# Mutations in a nanobody directed at a bacterial DUF4143 domain

A binder at this site has to cover exposed hydrophobic side chains on strands and helices while accommodating the acidic residues and backbone groups around them. Burying the former is generally rewarding, whereas burying the latter without a partner is costly. The target was a bacterial DUF4143 domain-containing protein, possibly a single domain of it, and the binder was a 123-residue nanobody. All structures and changes in binding came from computation, and none was measured.

Target sequence: MDYASAEIDLILEFHGNEKWAIEIKHSSSPKISKGFYIASADIKPHQMFVVYSGSDQFSMGNDIKAISLMGLMHKIIEMDKD

Starting nanobody: QVQLVESGGGLVQAGGSLRLSCAASGRIFRILAMGWFRQAPGKERESVAAIKWDGGTTHYADSVKGRFTISRDNSKNTVYLQMNSLKPEDTAVYYCAAILWFPRTGTFEALYWGQGTQVTVSS

Backbone model:
Amino acid sequence: MDYASAEIDLILEFHGNEKWAIEIKHSSSPKISKGFYIASADIKPHQMFVVYSGSDQFSMGNDIKAISLMGLMHKIIEMDKD
Amino acid sequence: QVQLVESGGGLVQAGGSLRLSCAASGRIFRILAMGWFRQAPGKERESVAAIKWDGGTTHYADSVKGRFTISRDNSKNTVYLQMNSLKPEDTAVYYCAAILWFPRTGTFEALYWGQGTQVTVSS
């Protein structure tokens, strides 16, 4: 594992080689770090999430979604059922 | 879907040892961190130990450091807790959990829990 993978807080790999890259922020107004962008280019995840302190799910551009922790947990459980 | 089944609990004298096992079924074991938690009567459930999916990063509660060792065998879909130098205050129901572990915040969020196994340490 190179340093690029160390810049992503959590990588999940589901059945069918579907990968999610997840960054955690302590802000209600999340920003995407440069390190997350760089590491994601190497990993090429199918989904990219920024977990933040707000309740809404919304697009941050570049196929990255802001999501609450509870929203992320719900999505993981739904993926596992398949 | 993940099912987690703990085993290895029982009654042991203070100073003794037990090894807990958690057999996992389903795909999620290979992508999540795994942890052991415990709950004594009248107390809140607390984290004991955690291990990342690749086995490279572990965490231990201060109260068990040097006495307990978490490990995992991904070929058997099993996580272990070796408990040495047991004390009466280690008496609790021990739970295996599949967790999201966020090292930068130091938090664990459990998605799945096992049924629990009783550990009783007599003086």

Numbering is sequential along each chain and follows no antibody scheme. Residues belong to the nanobody unless marked as the target's.

In the starting model, CDR3 residues Leu100, Phe102, Glu109 and Leu111 lay against target Leu10, Ile24, Leu69 and Ile76. CDR1 reached target Glu13 to His15, as well as target Ile76 and Asp80. Each trial was compared with the baseline, the best design up to that point.

## Trial 1: Arg104Asn and Tyr112Phe

Asparagine in place of Arg104, with phenylalanine in place of Tyr112, was computed to be unfavorable. Arg104 had formed a salt bridge with target Asp9 and a hydrogen bond to the backbone of target Ala6, while Tyr112 had bonded to target Asp80. The mutations removed a charge and a hydroxyl suited to these acids, but no reliable pose emerged to show which mattered.

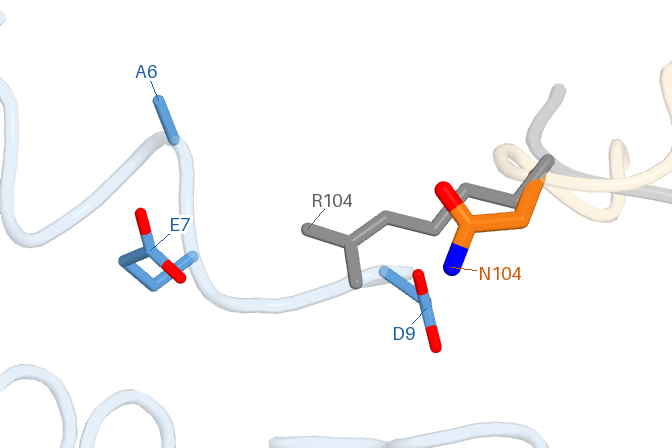
Arg104Asn overlaid on the earlier pose near target Ala6, Glu7 and Asp9, with the old side chain gray, the new one orange and target residues blue. The close-ups each come from a single predicted structure, whose polar contacts are dashed; only those that persist from model to model count as bonds in the text.

## Trial 2: Phe102Leu and Thr105Ile

Leucine in place of Phe102 and isoleucine in place of Thr105 were together computed to be unfavorable. Phe102 had rested on target Leu10 and Ile24, while Thr105 only grazed target Ile24 and His26. Leucine may have covered this patch less fully than the ring, although the variant's placement was uncertain.

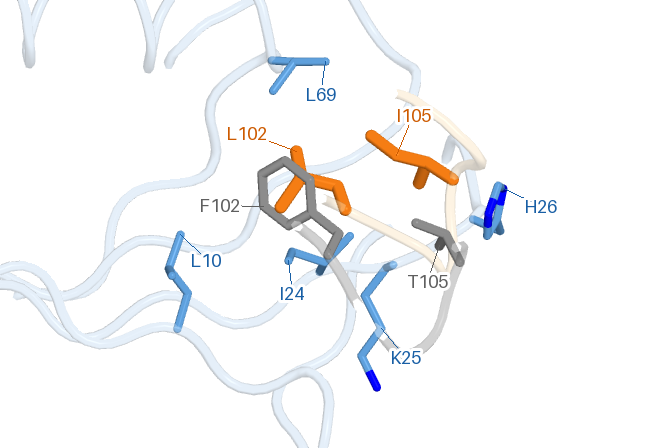
Phe102Leu and Thr105Ile near target Leu10, Ile24, His26 and Leu69.

## Trial 3: Ile31Ser and Lys52Asn

Serine in place of Ile31, with asparagine in place of Lys52, was computed to be strongly favorable and became the baseline. Ile31 had packed against target Glu13 and Phe14. Serine kept the latter contact and hydrogen-bonded to the backbone of target Glu13, which isoleucine's side chain cannot do. Ile28, Phe102 and Thr107 also gained packing on target Phe14, Ile22 and Ile24, respectively. Position 52, in CDR2, made no persistent contact before or after, but its contribution was not tested separately.

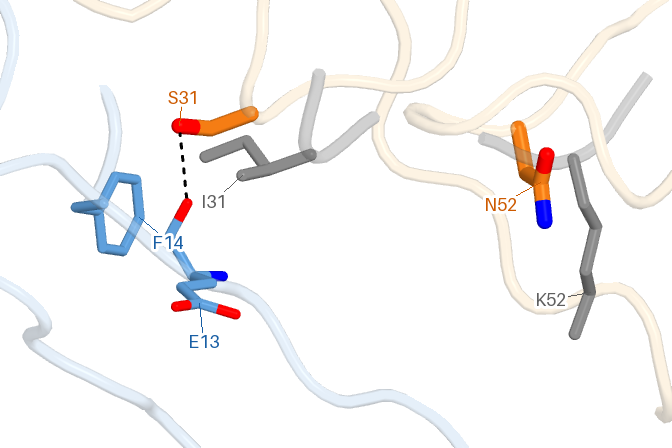
Ile31Ser and Lys52Asn, shown with target Glu13 and Phe14.

## Trial 4: Thr107Asn and Leu111Phe

The computed effect of asparagine in place of Thr107 and phenylalanine in place of Leu111 was unfavorable. Position 107 lost target Ile24. Phe111 added target Ile76 to leucine's contacts with target Met73 and Ile77, but Val2 and Tyr112 lost their hydrogen bonds to target Asp80 as Ile28 gained one. The larger ring may have shifted the nanobody along this helix.

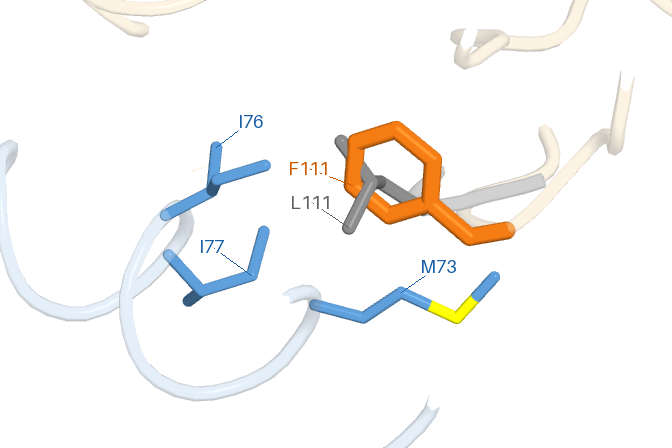
Leu111Phe beside target Met73, Ile76 and Ile77.

## Trial 5: Pro103Arg

Arginine in place of Pro103 was computed to be about neutral and was not retained. Proline had made no lasting contact, whereas arginine, which has the backbone NH that proline lacks, formed a main-chain hydrogen bond with target Asp9. Packing was gained on target Asp9, Leu10 and Leu69 but lost on target Ile22, Ile24 and Met73, apparently an even exchange.

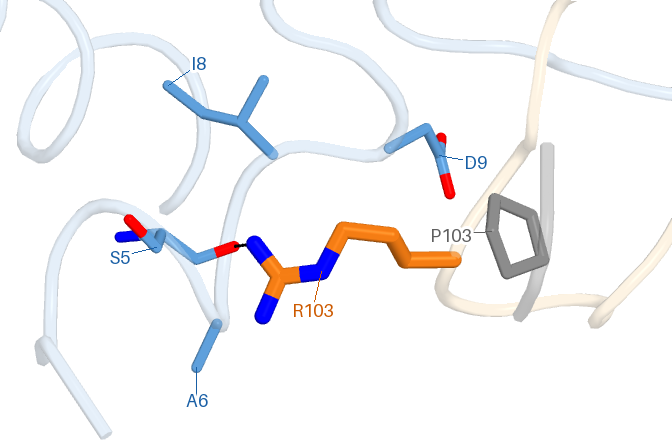
Pro103Arg beside target Ser5, Ala6, Ile8 and Asp9.

## Trial 6: Pro103Arg and Glu109Gln

Arginine in place of Pro103, now with glutamine in place of Glu109, was computed to be favorable, and both entered the baseline. Arg103 again paired with the backbone of target Asp9, and Gln109 lay on target Leu69 and Met73 as glutamate had. Since Arg103 alone had been neutral, the gain pointed to glutamine, at least in this combination. A neutral amide is probably cheaper than a carboxylate to hold against hydrophobic side chains.

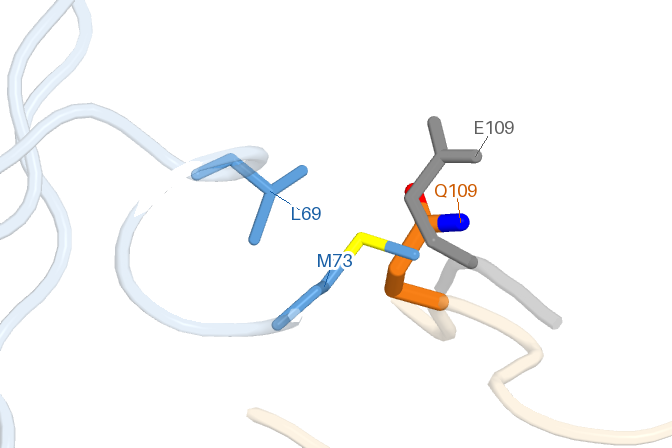
Glu109Gln beside target Leu69 and Met73.

## Trial 7: Leu100Ser and Leu111Pro

Serine in place of Leu100, combined with proline in place of Leu111, was computed to be highly unfavorable. Leu100 had covered target Leu10 and Ile76, and Leu111 target Met73 and Ile77. No dependable pose was found, plausibly because both replacements offered less hydrophobic surface and proline also constrained the loop.

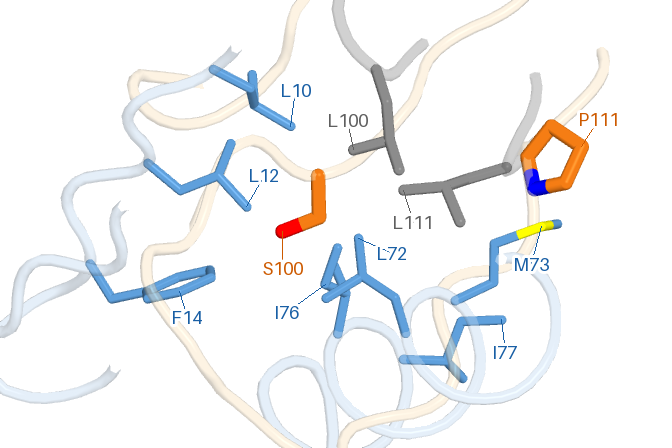
Leu100Ser and Leu111Pro overlaid on the earlier pose near target Leu10, Met73, Ile76 and Ile77.

## Trial 8: Ser31Gly and Phe102Leu

With glycine in place of Ser31 and leucine in place of Phe102, the computed change was strongly unfavorable. The variant lacked both the hydroxyl near target Glu13 and the ring that had spanned target Leu10, Ile24 and Leu69. Its binding mode was unresolved, and either loss could have been responsible.

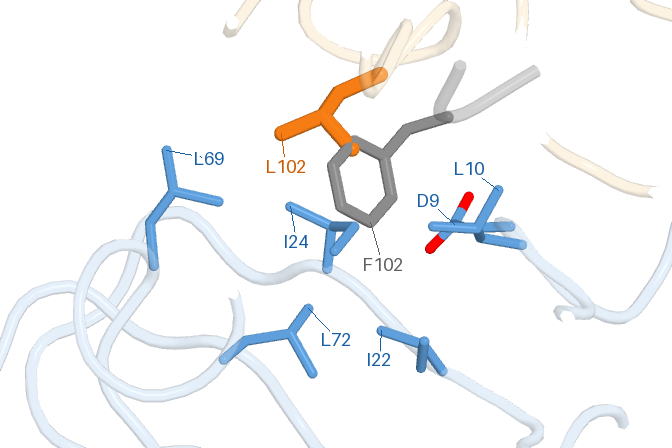
Phe102Leu among target Leu10, Ile22, Ile24 and Leu69.

## Trial 9: Leu100Asn and Leu111Tyr

Asparagine in place of Leu100 and tyrosine in place of Leu111 were computed to be very unfavorable as a pair. The model gave no trustworthy pose. Both mutations brought polar groups to where leucines had met target Leu10, Met73, Ile76 and Ile77, whose side chains offer little opportunity for hydrogen bonding.

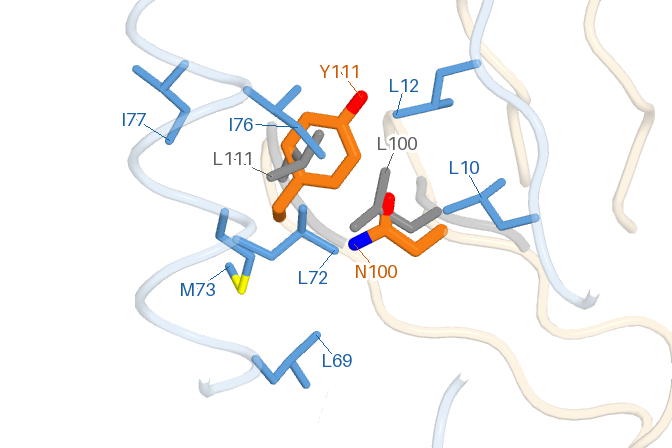
Leu100Asn and Leu111Tyr overlaid on the earlier pose near target Leu10, Met73, Ile76 and Ile77.

## Trial 10: Leu32His and Ala110Pro

Histidine in place of Leu32, with proline in place of Ala110, was computed to be sharply unfavorable. The original residues had only brushed target Leu12 and Met73, respectively, so direct contacts explained little. The variant could not be placed with confidence, and disturbed loop conformations were one possible cause.

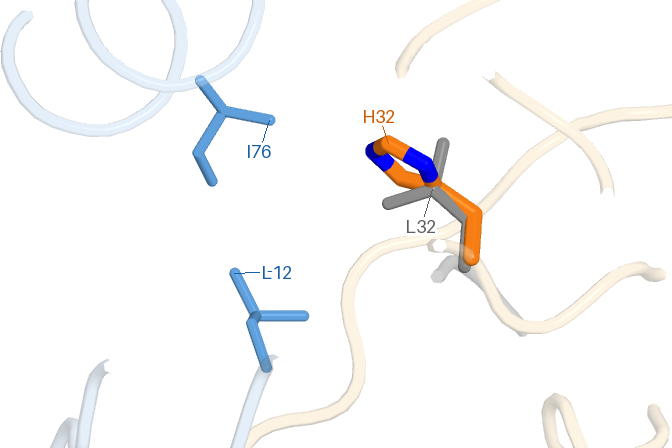
Leu32His overlaid on the earlier pose near target Leu12 and Ile76.

## Trial 11: Trp101Phe

Phenylalanine in place of Trp101 was computed to be favorable and was carried forward. Both rings made only marginal contact with target Asp9 and Leu10. However, Arg103 gained a hydrogen bond to the backbone of target Ile8, and Leu111 gained packing on target Ile76. The smaller ring may therefore have acted indirectly, letting CDR3 settle against the surface.

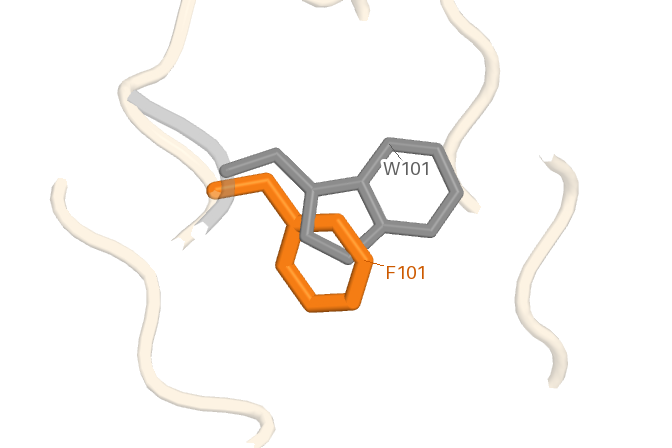
Trp101Phe, with no target residue close enough to be drawn.

## Trial 12: Arg27Tyr and Leu100Val

A large unfavorable change was computed for tyrosine in place of Arg27 with valine in place of Leu100. Arg27 had hydrogen-bonded to target His15 and the backbone of target Met79 and Asp82. Tyrosine instead lay along target Glu13 to His15, bonding to the glutamate. Val100 touched target Met73 rather than target Leu10, Leu12 and Ile76, and Ile28 left target Ile76 and Met79, suggesting that the whole interface had slipped.

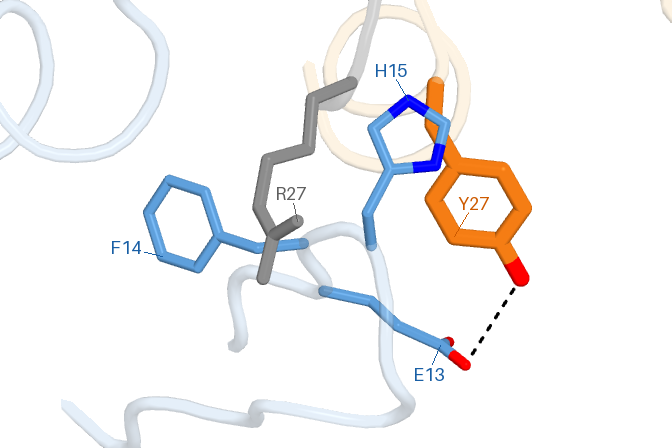
Arg27Tyr near target Glu13, Phe14 and His15, with the old binder overlaid on the new pose.

## Trial 13: Leu32Pro and Leu111Val

Proline in place of Leu32, alongside valine in place of Leu111, was computed to be strongly unfavorable. Leu32 had been peripheral, whereas Leu111 had spanned target Met73, Ile76 and Ile77. Valine may have been too short, or proline may have distorted CDR1. Without a credible pose, these explanations remained open.

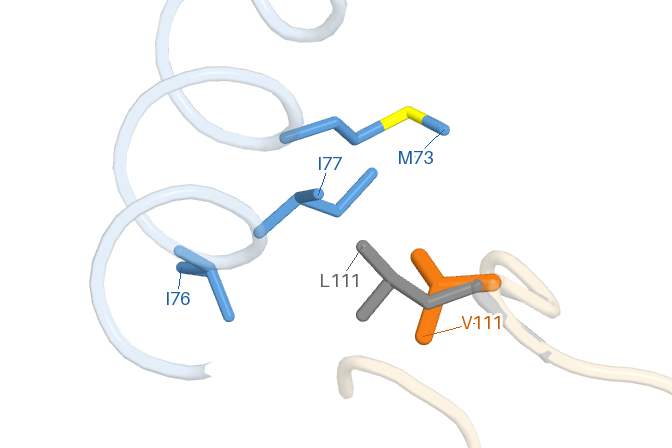
Leu111Val overlaid on the earlier pose near target Met73, Ile76 and Ile77.

## Trial 14: Thr107Leu and Gln109Glu

Leucine in place of Thr107 and glutamate in place of Gln109 had a markedly unfavorable computed effect. Position 107 lost its light touch on target Ile24, and position 109 kept target Leu69 but lost target Met73. The result fitted a penalty for restoring charge on the hydrophobic patch, although leucine may have shared the cost.

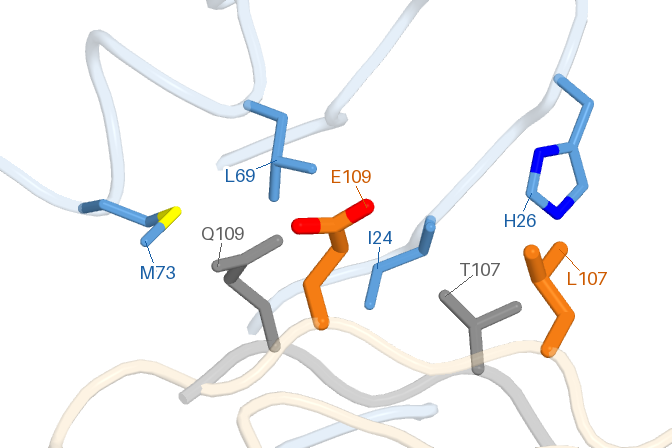
Thr107Leu and Gln109Glu near target Ile24, His26, Leu69 and Met73.

## Trial 15: Arg27His and Thr107Ile

Histidine in place of Arg27, with isoleucine in place of Thr107, was computed to be unfavorable. Ile107 gained packing on target Ile24 and His26. His27 stayed against target Asp80 and Asp82, with a backbone hydrogen bond to the former, but lost arginine's bonds to target His15, Met79 and Asp82. A shorter, largely neutral side chain probably suited this acidic end of the target less well.

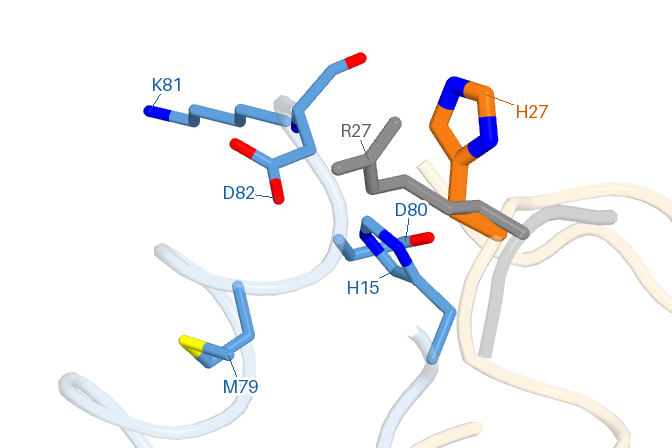
Arg27His among target His15, Met79, Asp80 and Asp82.

## Trial 16: Thr107Phe and Tyr112Glu

Phenylalanine in place of Thr107 and glutamate in place of Tyr112 left computed binding essentially unchanged, and the baseline stood. Phe107 reached target Ile24 and Leu69, while Glu112 gave up tyrosine's hydrogen bond to target Asp80. The added packing may have offset that loss, or neither mutation may have mattered much.

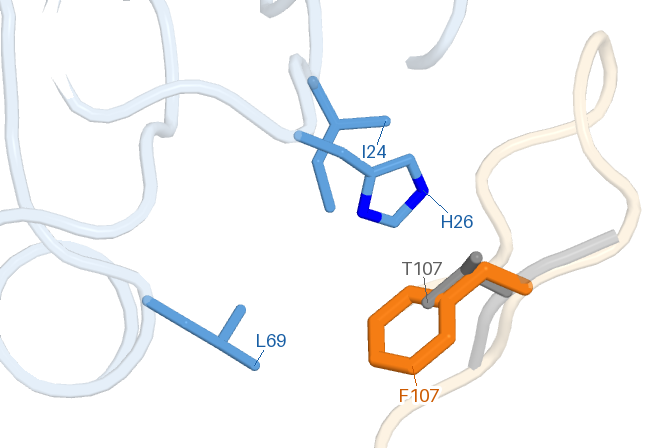
Thr107Phe beside target Ile24, His26 and Leu69.

## Trial 17: Phe102Tyr and Thr107Ile

Tyrosine in place of Phe102, paired with isoleucine in place of Thr107, was computed to be highly unfavorable. The ring retained target Leu10 and Ile24 but lost target Asp9, Ile22 and Leu69, and Ile107 made no stable contact. The added hydroxyl may have fitted poorly in the hydrophobic patch, though it was not tested alone.

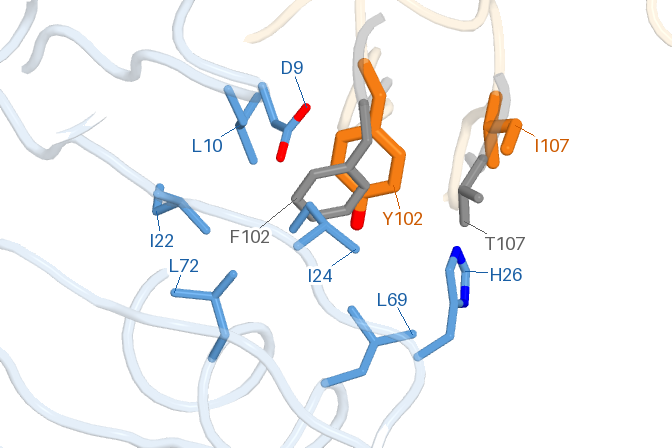
Phe102Tyr and Thr107Ile near target Leu10, Ile22, Ile24 and Leu69.

## Trial 18: Arg30Asn

Asparagine in place of Arg30 was computed to be unfavorable. Neither residue contacted the target consistently, yet Phe102 lost target Ile22 and Leu111 lost target Ile76. Local contacts did not explain this, though removing a positive charge could have weakened long-range attraction to the acidic target.

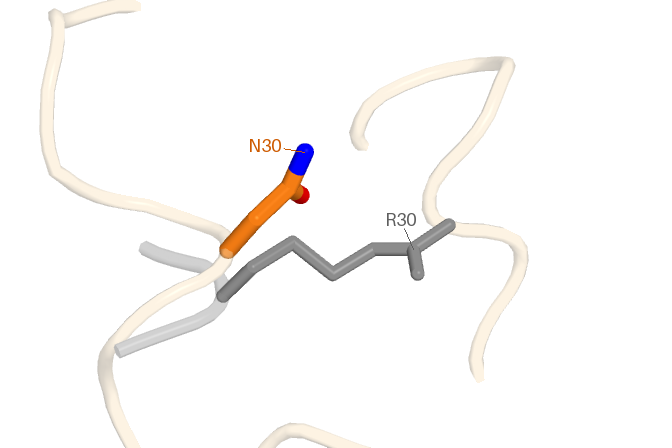
Arg30Asn, with no target residue near enough to be shown.

## Final design and site preferences

The best design was that of trial 11, carrying Ser31, Asn52, Phe101, Arg103 and Gln109. Its predicted binding was far better than that of the starting nanobody, and its interface was modelled with moderate confidence.

Final nanobody: QVQLVESGGGLVQAGGSLRLSCAASGRIFRSLAMGWFRQAPGKERESVAAINWDGGTTHYADSVKGRFTISRDNSKNTVYLQMNSLKPEDTAVYYCAAILFFRRTGTFQALYWGQGTQVTVSS

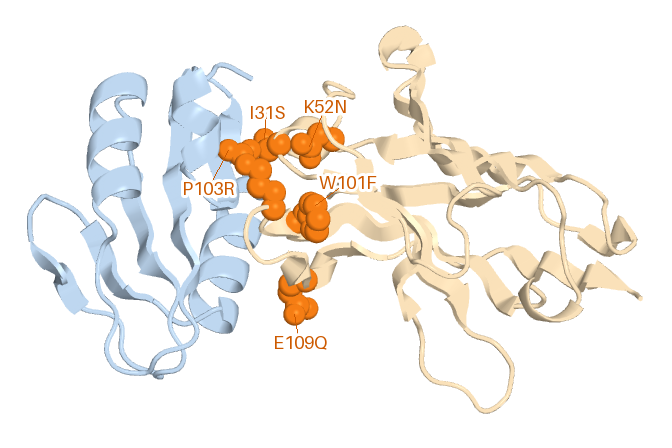
The final complex, with the target pale blue, the nanobody pale orange and side chains that differ from the start as orange spheres.

The predictions favored a hydrophobic center, with Phe102 over target Leu10, Ile22, Ile24 and Leu69, and with Ile28, Leu100 and Leu111 around target Ile76. Beside it, they favored neutral glutamine over glutamate at 109 and phenylalanine over tryptophan at 101. The rim in the best model was polar: Ser31 bonded to the backbone of target Glu13, Arg103 and Arg104 engaged target Ser5 to Asp9, and Arg27 bridged target His15 and the acidic C-terminus. Tyr112 bonded to target Asp80 but appeared replaceable in at least one combination.

The predictions argued against shrinking or adding polarity to residues 100, 102 and 111, enlarging Leu111, replacing Leu32, or removing the arginines at 27, 30 and 104. Except for Arg30, these cautions rested on paired mutations, so the share due to each position remained an inference.